# Antibody Fv substitutions against a Tepidibacter ACT domain protein

The target was the UPF0735 ACT domain-containing protein SAMN02744037_01805 from Tepidibacter.

Target sequence: MTKKVFYLIDEEVVPEIYKKVVEVKKILSSGKVSQVTEAVKVIGISRGAFYKYKDYVFLSTNDQLGHIVTLSFFLDHTKGVLSGVLNKVADLGGNIITINQNIPIDEVASLTLTIDTKDMKVSIDELIQEVKKLKGVCSLEILSRK

Starting Fv, with each chain numbered sequentially: VH: EVQLQESGAELMKPGASVKISCKATGYTFTESHMEWIKQRPGHSLEWIGEIDAGDGEAYYNEKVKGKVTFTADASSNTAYMQLSSLTSEDSAVYYCARIDLGVWYWGQGTTLTVSS VL: DIELTQSPATLSVTPGDSVSLSCRASQSVNDFLHWYQQKSHESPRLLIKYADELESGIPSRFSGSGSGTDFTLSINSVETEDFGVYFCQQFGSSVPTFGGGTKLDIK

Modelled complex:
């Protein structure tokens, strides 16, 4: 499947028709209007023009808010396990913002790690799979994405 | 600059037909709708209907079905409303309007007087 | 159709007074409501869009509030040029409708 290429365009230079397409999508997703036929009339865009652009024009979310990820781990309490996790995250391009490790219970320690993924060369899912392969990692889950 | 210019005032006799025009400039006519609104003296505004200028589909308020016909001419960027079988109840100011991001922009209005 | 009921029908005030005009919808229109001023022989003039957004070029003495079914247009310190009819419009259904208006008389 071929990946589409998207451009980021400042709102100041975006054609008005694309702004209308985004607004129709907004009022539909908010539930204020449930049908496309009503939404296009409310916003003031011809139905043909909406369908022409609807699959090509999107509002970009704030990428800076979407690249902060918090992970929760349970690790074996043995030497080198924690450092192995931190080194793997760094090697994959993750920038570690916070590290919180609790006192071990039954030879298992919980770890919470907050990572800036902006400059990562792999997806967060790929990072998770690589970290799960490390010796001593018992579990891993995503707590939040911001 | 976006402008809606309606045709001039009309004085008509009962039973006649009239065609009111609304010429649009300053935006892409075929990517939008044109709204039509009636205002009788001393009455509130009443939405008559709209036409999608892209495909020519017209949508009418049920109250005026059979009275009005909408058309649009993409080559002249002009929308038309034809009223048929005129009566004194048709005496009103008729506005065209376009909607841009939910905001309505109104023409100057066309006064229609139906008098015997 | 969604009915818009405006009150009062007429309001007489002195310049400098503050007033509130009511618009009630028969069912929820979310924030899809505009407020207009109309003077004799003129097209409607947009004042407030989407219930509470002041239109560019409209004096800040005008403001709007409300959502759903109950909406208010407020004019703080009315001026002599504010005479006219004020009406609301809902545009969130397949049939847009208008209120009957409030006539504002300035003494």
């Amino acid at each position: 499947m071929t990946k589409k290429v998207f451009y980021l365009i400042d709102e100041e230079v975006v054609p008005e028709i694309y702004k209308k397409v985004v607004e129709v999508k907004k009022i539909l997703s908010s539930g204020k209007v449930s049908q496309v036929t009503e939404a296009v009339k409310v916003i003031g865009i011809s139905r043909g023009a909406f369908y022409k652009y609807k699959d090509y024009v999107f509002l970009s979310t704030n990428d800076q808010l979407g690249h902060i990820v918090t992970l929760s781990f349970f690790l074996d309490h043995t030497k080198g396990v924690l450092s192995g996790v931190l080194n793997k995250v760094a090697d994959l391009g993750g920038n570690i913002i916070t590290i919180n490790q609790n006192i071990p219970i039954d030879e298992v320690a919980s770890l919470t790690l907050t990572i800036d993924t902006k400059d990562m060369k792999v997806s967060i899912d790929e990072l998770i799979q690589e970290v799960k392969k490390l010796k001593g990692v018992c579990s891993l889950e995503i707590l939040s994405r911001k | 600059e976006v402008q809606l210019q309606e045709s001039g005032a009309e004085l008509m006799k009962p039973g006649a037909s009239v065609k009111i025009s609304c010429k649009a400039t300053g935006y892409t006519f075929t990517e939008s709708h044109m709204e039509w609104i009636k205002q009788r003296p001393g009455h509130s505004l009443e939405w008559i209907g709209e036409i999608d200028a892209g495909d020519g589909e017209a949508y009418y308020n049920e109250k005026v079905k059979g009275k009005v016909t909408f058309t649009a001419d993409a080559s002249s960027n002009t929308a038309y409303m034809q009223l048929s079988s005129l009566t004194s109840e048709d005496s009103a100011v008729y506005y065209c309007a376009r909607i841009d991001l939910g905001v309505w922009y109104w023409g100057q209005g066309t006064t229609l007087t139906v008098s015997s | 159709d969604i009915e818009l009921t405006q009150s009062p029908a007429t309001l007489s005030v002195t310049p400098g007074d503050s007033v509130s005009l009511s618009c009630r919808a028969s069912q929820s229109v979310n924030d899809f409501l505009h407020w207009y001023q109309q003077k004799s022989h003129e097209s409607p003039r947009l004042l407030i869009k989407y219930a509470d957004e002041l239109e560019s070029g409209i004096p800040s003495r005008f403001s709007g509030s409300g959502s759903g079914t109950d909406f208010t247009l407020s004019i703080n310190s009315v001026e002599t040029e504010d005479f006219g009819v004020y009406f609301c419009q809902q545009f969130g259904s397949s049939v847009p409708t208008f209120g009957g208006g409030t006539k504002l008389d300035i003494k």

All structures and binding effects were computed by structure prediction and are presumably reasonable estimates, but none was measured.

## The heavy-chain loops around target Ser46

The first mutant carried serine in place of both heavy-chain Asp52 and Gly102. Relative to the starting design, which served as the baseline, predicted binding was far worse. Asp52, in CDR-H2, had rested against target Ser46 and hydrogen-bonded to the backbone of target Arg47, whereas serine only grazed Ser46. In CDR-H3, Ser102 kept the glycine's backbone hydrogen bond with target Ile43 and added a bond to the backbone of target Val42. Heavy-chain Glu31 and Tyr59 also lost contact with target Ala49 and Lys41, respectively, suggesting a wider disturbance.

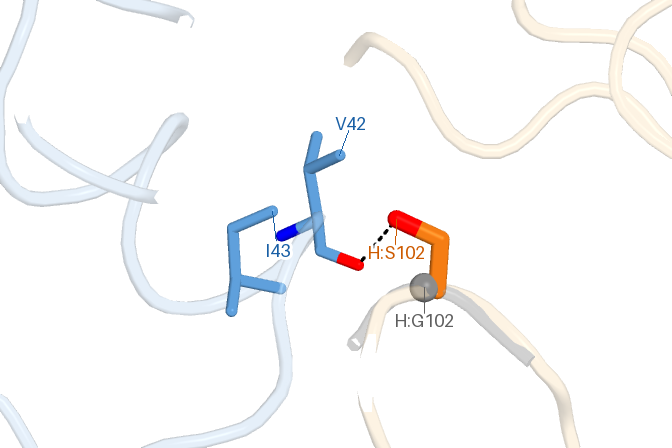
Serine in place of heavy-chain Gly102 is shown near target Val42 and Ile43, with the old residue gray, the new one orange and the target blue. Throughout, dashed lines are the polar contacts of just the one model drawn; the text goes by what most predictions agree on, which may be fewer bonds.

Glutamate in place of heavy-chain Gly54, with serine in place of light-chain Asp31, made for a worse predicted binder. Glu54 hydrogen-bonded to target Ser46, which glycine had hardly reached, and to the backbone of target Gly48. However, Ser31 gave up the aspartate's salt bridge with target Lys32, and heavy-chain Asp52 lost its bond to target Arg47. These losses may have outweighed the new contacts.

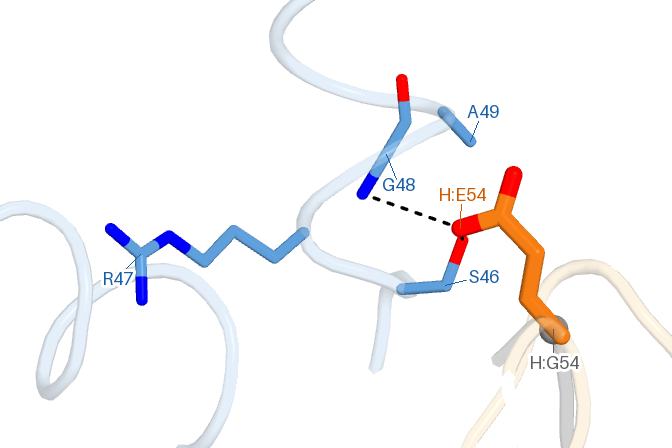
Glutamate in place of heavy-chain Gly54 is shown with target Ser46, Arg47, Gly48 and Ala49.

A mutant with tyrosine in place of heavy-chain Thr30 and aspartate in place of heavy-chain Glu31 was compared with the baseline. Its predicted binding was equivalent, and it was not retained. Either residue at CDR-H1 position 30 merely brushed target Ser46. The shorter Asp31 no longer lay against target Ala49, but preserved the contact with target Ile17 and the backbone hydrogen bond with Ser46.

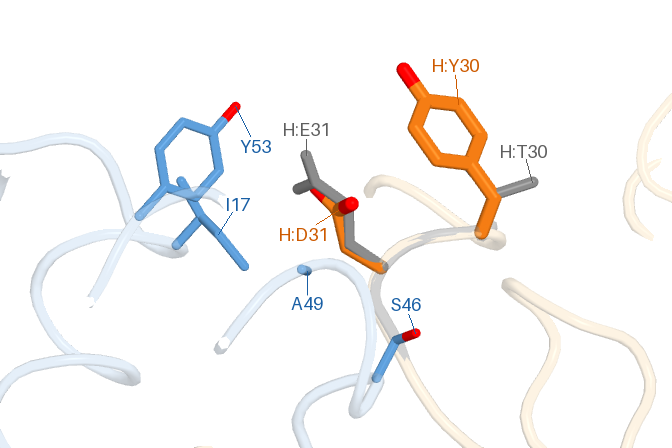
Heavy-chain Tyr30 and Asp31, replacing threonine and glutamate, are shown with target Ile17, Ser46, Ala49 and Tyr53.

For threonine in place of heavy-chain Asp52 and proline in place of heavy-chain Gly102, the prediction was far worse than baseline. The complex could not be modelled reliably, so no new contacts could be assigned. Proline has a constrained backbone and no amide hydrogen, which could have disrupted the pairing with target Ile43. Threonine may also have failed to replace the aspartate's bond to target Arg47.

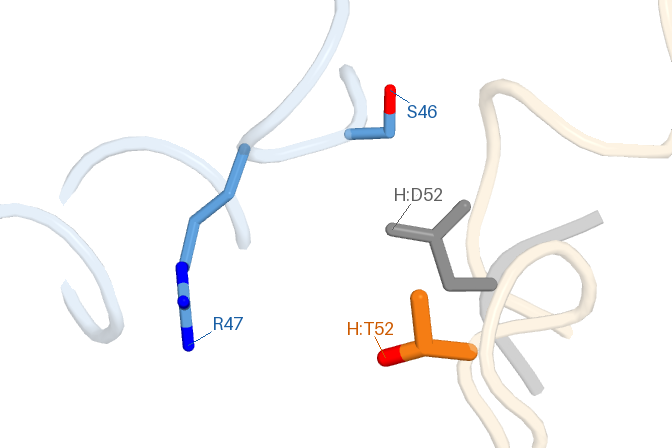
Threonine in place of heavy-chain Asp52 is shown with target Ser46 and Arg47.

## CDR-H3 and the target helices

Proline in place of heavy-chain Ile99, with tyrosine in place of light-chain Phe91, gave a worse predicted binder. Ile99 had lain against target Ile43 and Gly44, and proline kept only Gly44. Tyr91, in CDR-L3, maintained the contact with target Val42 and extended to target Lys41. Although neighbouring heavy-chain residues gained contacts, heavy-chain Glu50 lost its salt bridge with Lys41, a plausible contributor to the decline.

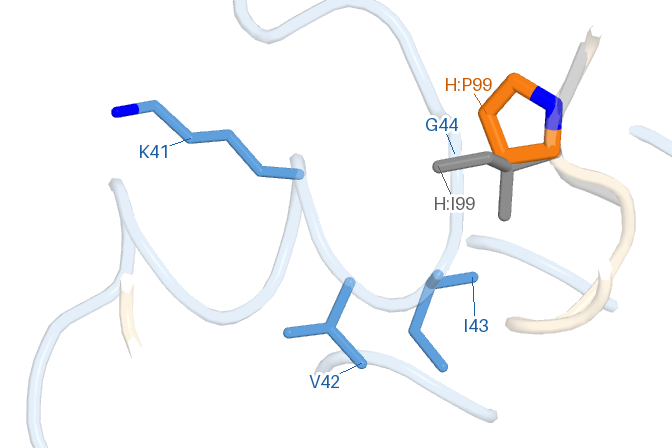
Proline in place of heavy-chain Ile99 is shown with target Lys41, Val42, Ile43 and Gly44.

A mutant with histidine in place of heavy-chain Ile99 and lysine in place of heavy-chain Leu101 was assessed next. Its modelled binding was far worse than baseline, and its placement on the target was uncertain. Leu101 had rested on target Lys20 and Glu23 while its backbone bonded to target Ile43. Making both hydrophobic side chains polar probably compromised this packing, and Lys101 may have been repelled by Lys20.

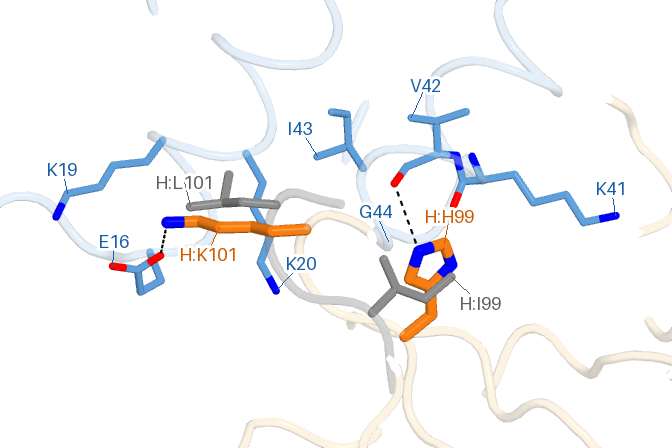
Heavy-chain His99 and Lys101, replacing isoleucine and leucine, are shown with target Glu16, Lys19, Lys20 and Lys41 through Gly44.

With glutamine in place of heavy-chain Arg98 and asparagine in place of heavy-chain Asp100, predicted binding was better, and this mutant became the baseline. Arg98 had placed a positive charge near target Lys20. Asp100 had formed a salt bridge with that lysine, but sat close to the similarly charged target Glu16. Gln98 made little contact, while Asn100 hydrogen-bonded to Glu16 and lay against both target residues. Heavy-chain Leu101 additionally reached target Lys19. Relief of like-charge repulsion apparently outweighed the lost salt bridge, although neither substitution was tested alone.

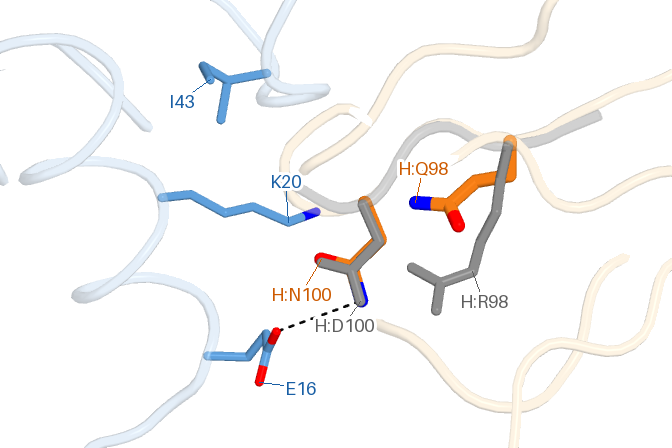
Heavy-chain Gln98 and Asn100, replacing arginine and aspartate, are shown with target Glu16, Lys20 and Ile43.

Aspartate in place of heavy-chain Glu50, with phenylalanine in place of heavy-chain Leu101, made for a better predicted binder, and both were carried into the baseline. Asp50, in CDR-H2, preserved the salt bridge with target Lys41. Phe101 kept the backbone bond with target Ile43 and the contacts with target Lys19, Lys20 and Glu23, and also covered target Glu16. Heavy-chain Asn100 exchanged its packing on Lys20 for a hydrogen bond. The broad ring probably suited the aliphatic stems of these charged helical residues, but the shorter acid at position 50 may also have contributed.

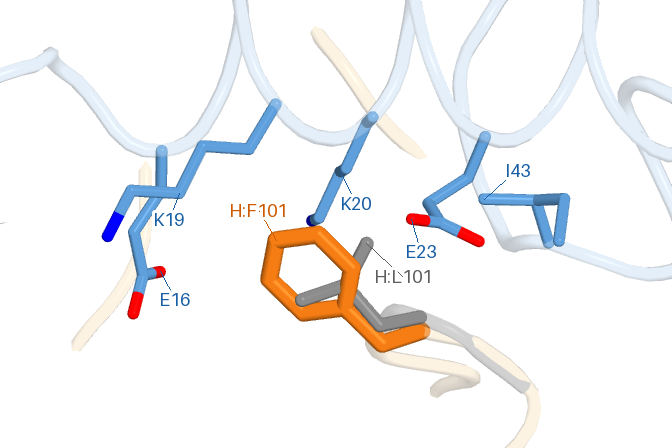
Phenylalanine in place of heavy-chain Leu101 is shown with target Glu16, Lys19, Lys20, Glu23 and Ile43.

## CDR-H1 and the light-chain contacts

A mutant with aspartate in place of heavy-chain Glu31 and tyrosine in place of heavy-chain Gln98 was compared with this baseline. Its predicted binding was about the same, and it was not adopted. Asp31 again kept target Ile17 and Ser46 but lost Ala49. Tyr98 gained a hydrogen bond to target Lys20, while heavy-chain Thr30 lost a backbone hydrogen bond to Ser46. These small changes may have offset one another.

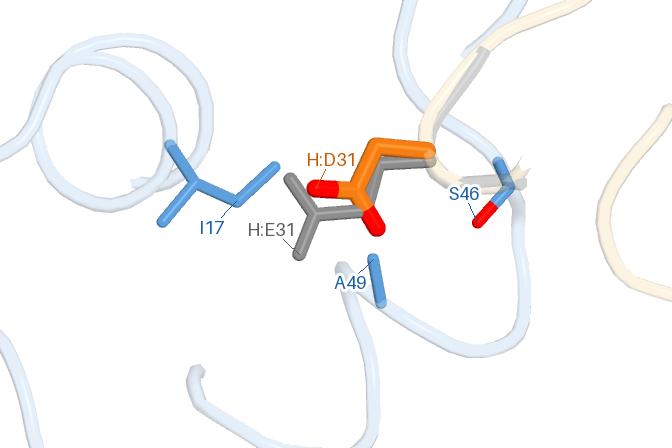
Aspartate in place of heavy-chain Glu31 is shown with target Ile17, Ser46 and Ala49.

For isoleucine in place of heavy-chain Glu31 and glutamate in place of light-chain Phe32, computed binding was far worse than baseline. Ile31 reproduced the glutamate's contacts, so the light-chain substitution was the likelier cause. Phe32, in CDR-L1, had covered target Ile27, Lys32, Val33 and Val42. Glutamate left only a salt bridge with Lys32, and light-chain Asn30 lost its hold on that lysine. An ion pair seemed a poor exchange for a ring on this largely hydrophobic patch.

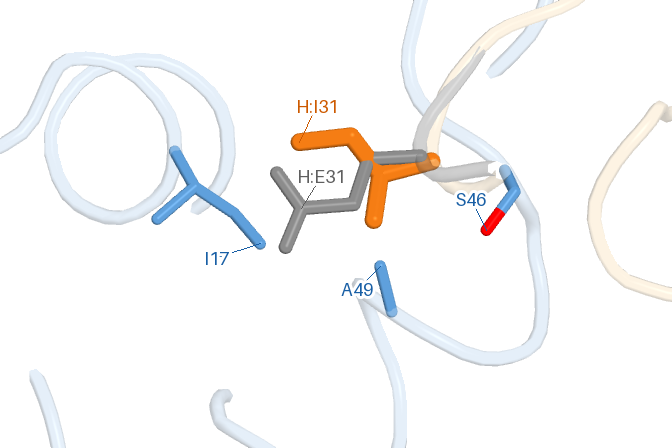
Isoleucine in place of heavy-chain Glu31 is shown with target Ile17, Ser46 and Ala49.

Aspartate in place of heavy-chain Tyr59, with tyrosine in place of light-chain Phe91, produced a worse predicted binder. Tyr59, in CDR-H2, had lain against target Lys41, and aspartate formed a salt bridge with it instead. Tyr91 again touched target Lys41 and Val42, while light-chain Asn30 lost its bond to the backbone of target Lys32. Since heavy-chain Asp50 already paired with Lys41, a second acid may have offered less than the ring. Tyr91 could also have been responsible, as both mutants containing it declined.

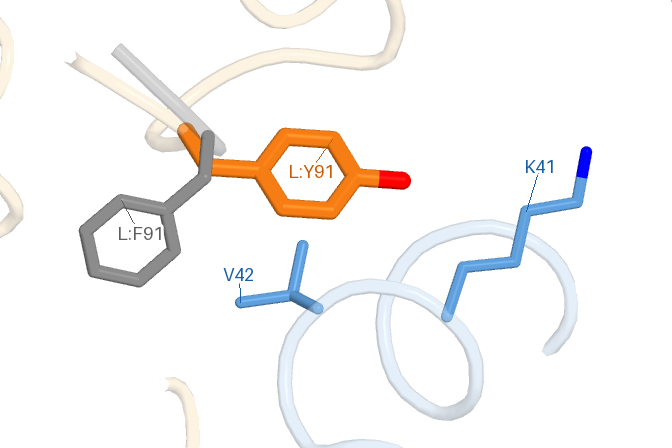
Tyrosine in place of light-chain Phe91 is shown with target Lys41 and Val42.

## The heavy chain along target Lys41 to Gly44

A mutant with tyrosine in place of heavy-chain Ile99 and lysine in place of heavy-chain Gly102 was evaluated. Its predicted binding was far worse than baseline, with no dependable binding geometry. Ile99 had sat against target Gly44, and Gly102 had paired with the backbone of target Ile43. So close an approach probably left little room for larger side chains.

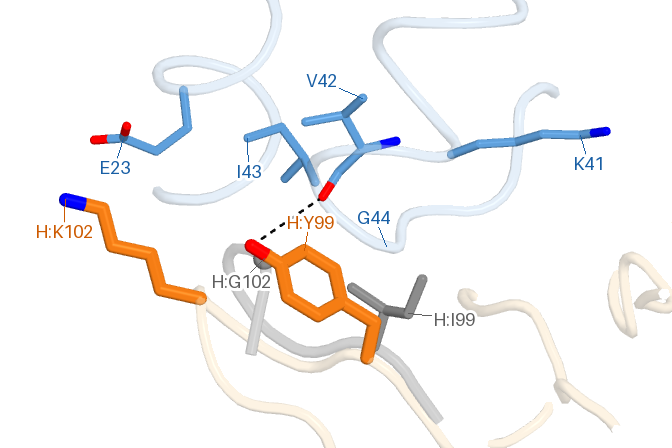
Heavy-chain Tyr99 and Lys102, replacing isoleucine and glycine, are shown with target Glu23 and Lys41 through Gly44.

With glutamate in place of heavy-chain Tyr59 and glutamine in place of heavy-chain Phe101, the prediction was worse than baseline. Glu59 traded packing on target Lys41 for a salt bridge, as aspartate had. Gln101 kept the backbone bond with target Ile43 but lost the ring's contacts with target Glu16, Lys19, Lys20 and Glu23. Added contacts from heavy-chain Asn100 apparently did not compensate for the loss of both aromatic side chains.

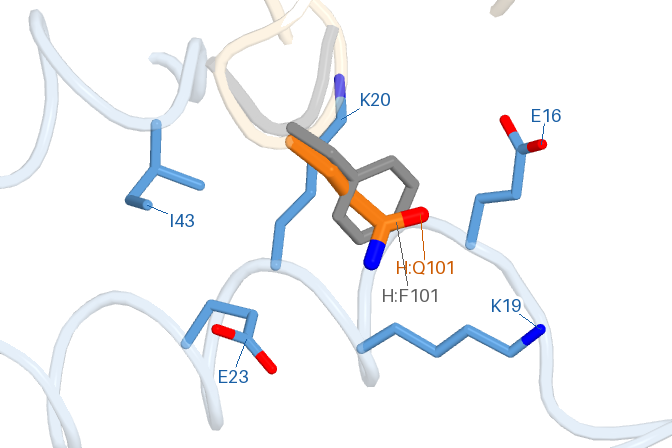
Glutamine in place of heavy-chain Phe101 is shown with target Glu16, Lys19, Lys20, Glu23 and Ile43.

Histidine in place of heavy-chain Tyr59, with leucine in place of heavy-chain Gly102, made for a far worse predicted binder. His59 had no persistent target contact. Leu102 lay against target Val42, and its backbone bond moved from target Ile43 to Val42. Heavy-chain Glu35 gained a salt bridge with target Lys41, but heavy-chain Ile99 lost target Gly44, and contacts in CDR-H1 and CDR-L1 also lapsed. This pattern suggested that the Fv had shifted to accommodate the leucine.

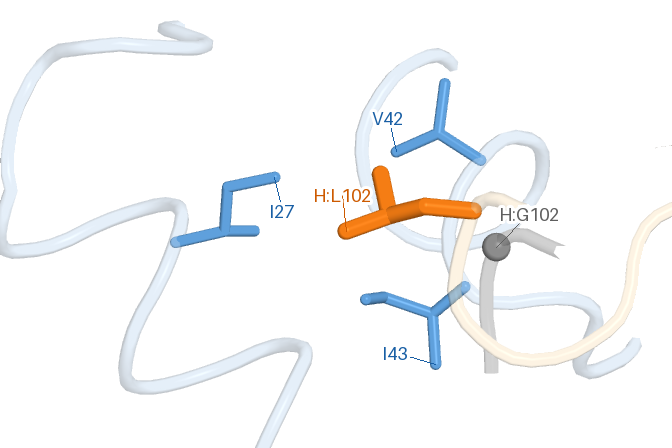
Leucine in place of heavy-chain Gly102 is shown with target Ile27, Val42 and Ile43.

## The resulting complex

The best design carried heavy-chain Asp50, Gln98, Asn100 and Phe101, with the light chain unchanged. It was predicted to bind better than the starting Fv, and its interface was modelled with confidence.

Final sequence: VH: EVQLQESGAELMKPGASVKISCKATGYTFTESHMEWIKQRPGHSLEWIGDIDAGDGEAYYNEKVKGKVTFTADASSNTAYMQLSSLTSEDSAVYYCAQINFGVWYWGQGTTLTVSS VL: DIELTQSPATLSVTPGDSVSLSCRASQSVNDFLHWYQQKSHESPRLLIKYADELESGIPSRFSGSGSGTDFTLSINSVETEDFGVYFCQQFGSSVPTFGGGTKLDIK

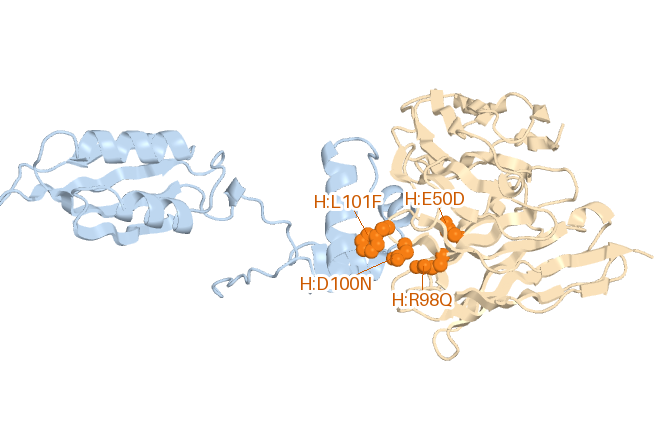
The whole final complex is shown with the target pale blue, the Fv pale orange and the substituted side chains as orange spheres.

## Preferences of the target

Because substitutions were made in pairs, the preferences at individual positions remained inferences. The predictions favored a CDR-H3 fitted closely to target Ile43 and Gly44, with heavy-chain Ile99 and Gly102 retained. Every mutant that replaced Gly102 was predicted to be far worse. Against the mixed charges from target Glu16 to Glu23, they favored neutral polar residues at heavy-chain positions 98 and 100 and a large hydrophobic side chain at 101.

At target Lys41, the models favored an acid at heavy-chain position 50 alongside Tyr59. Near target Ser46 and Arg47 they favored heavy-chain Asp52, while heavy-chain positions 30 and 31 appeared more tolerant. On the light chain, they favored Asp31 opposite target Lys32, Phe32 on the patch around target Ile27 and Val33, and Phe91 against target Val42.

The predictions argued against adding a side chain at heavy-chain position 102, placing like charges near target Glu16 or Lys20, and giving up aromatic packing to gain a salt bridge.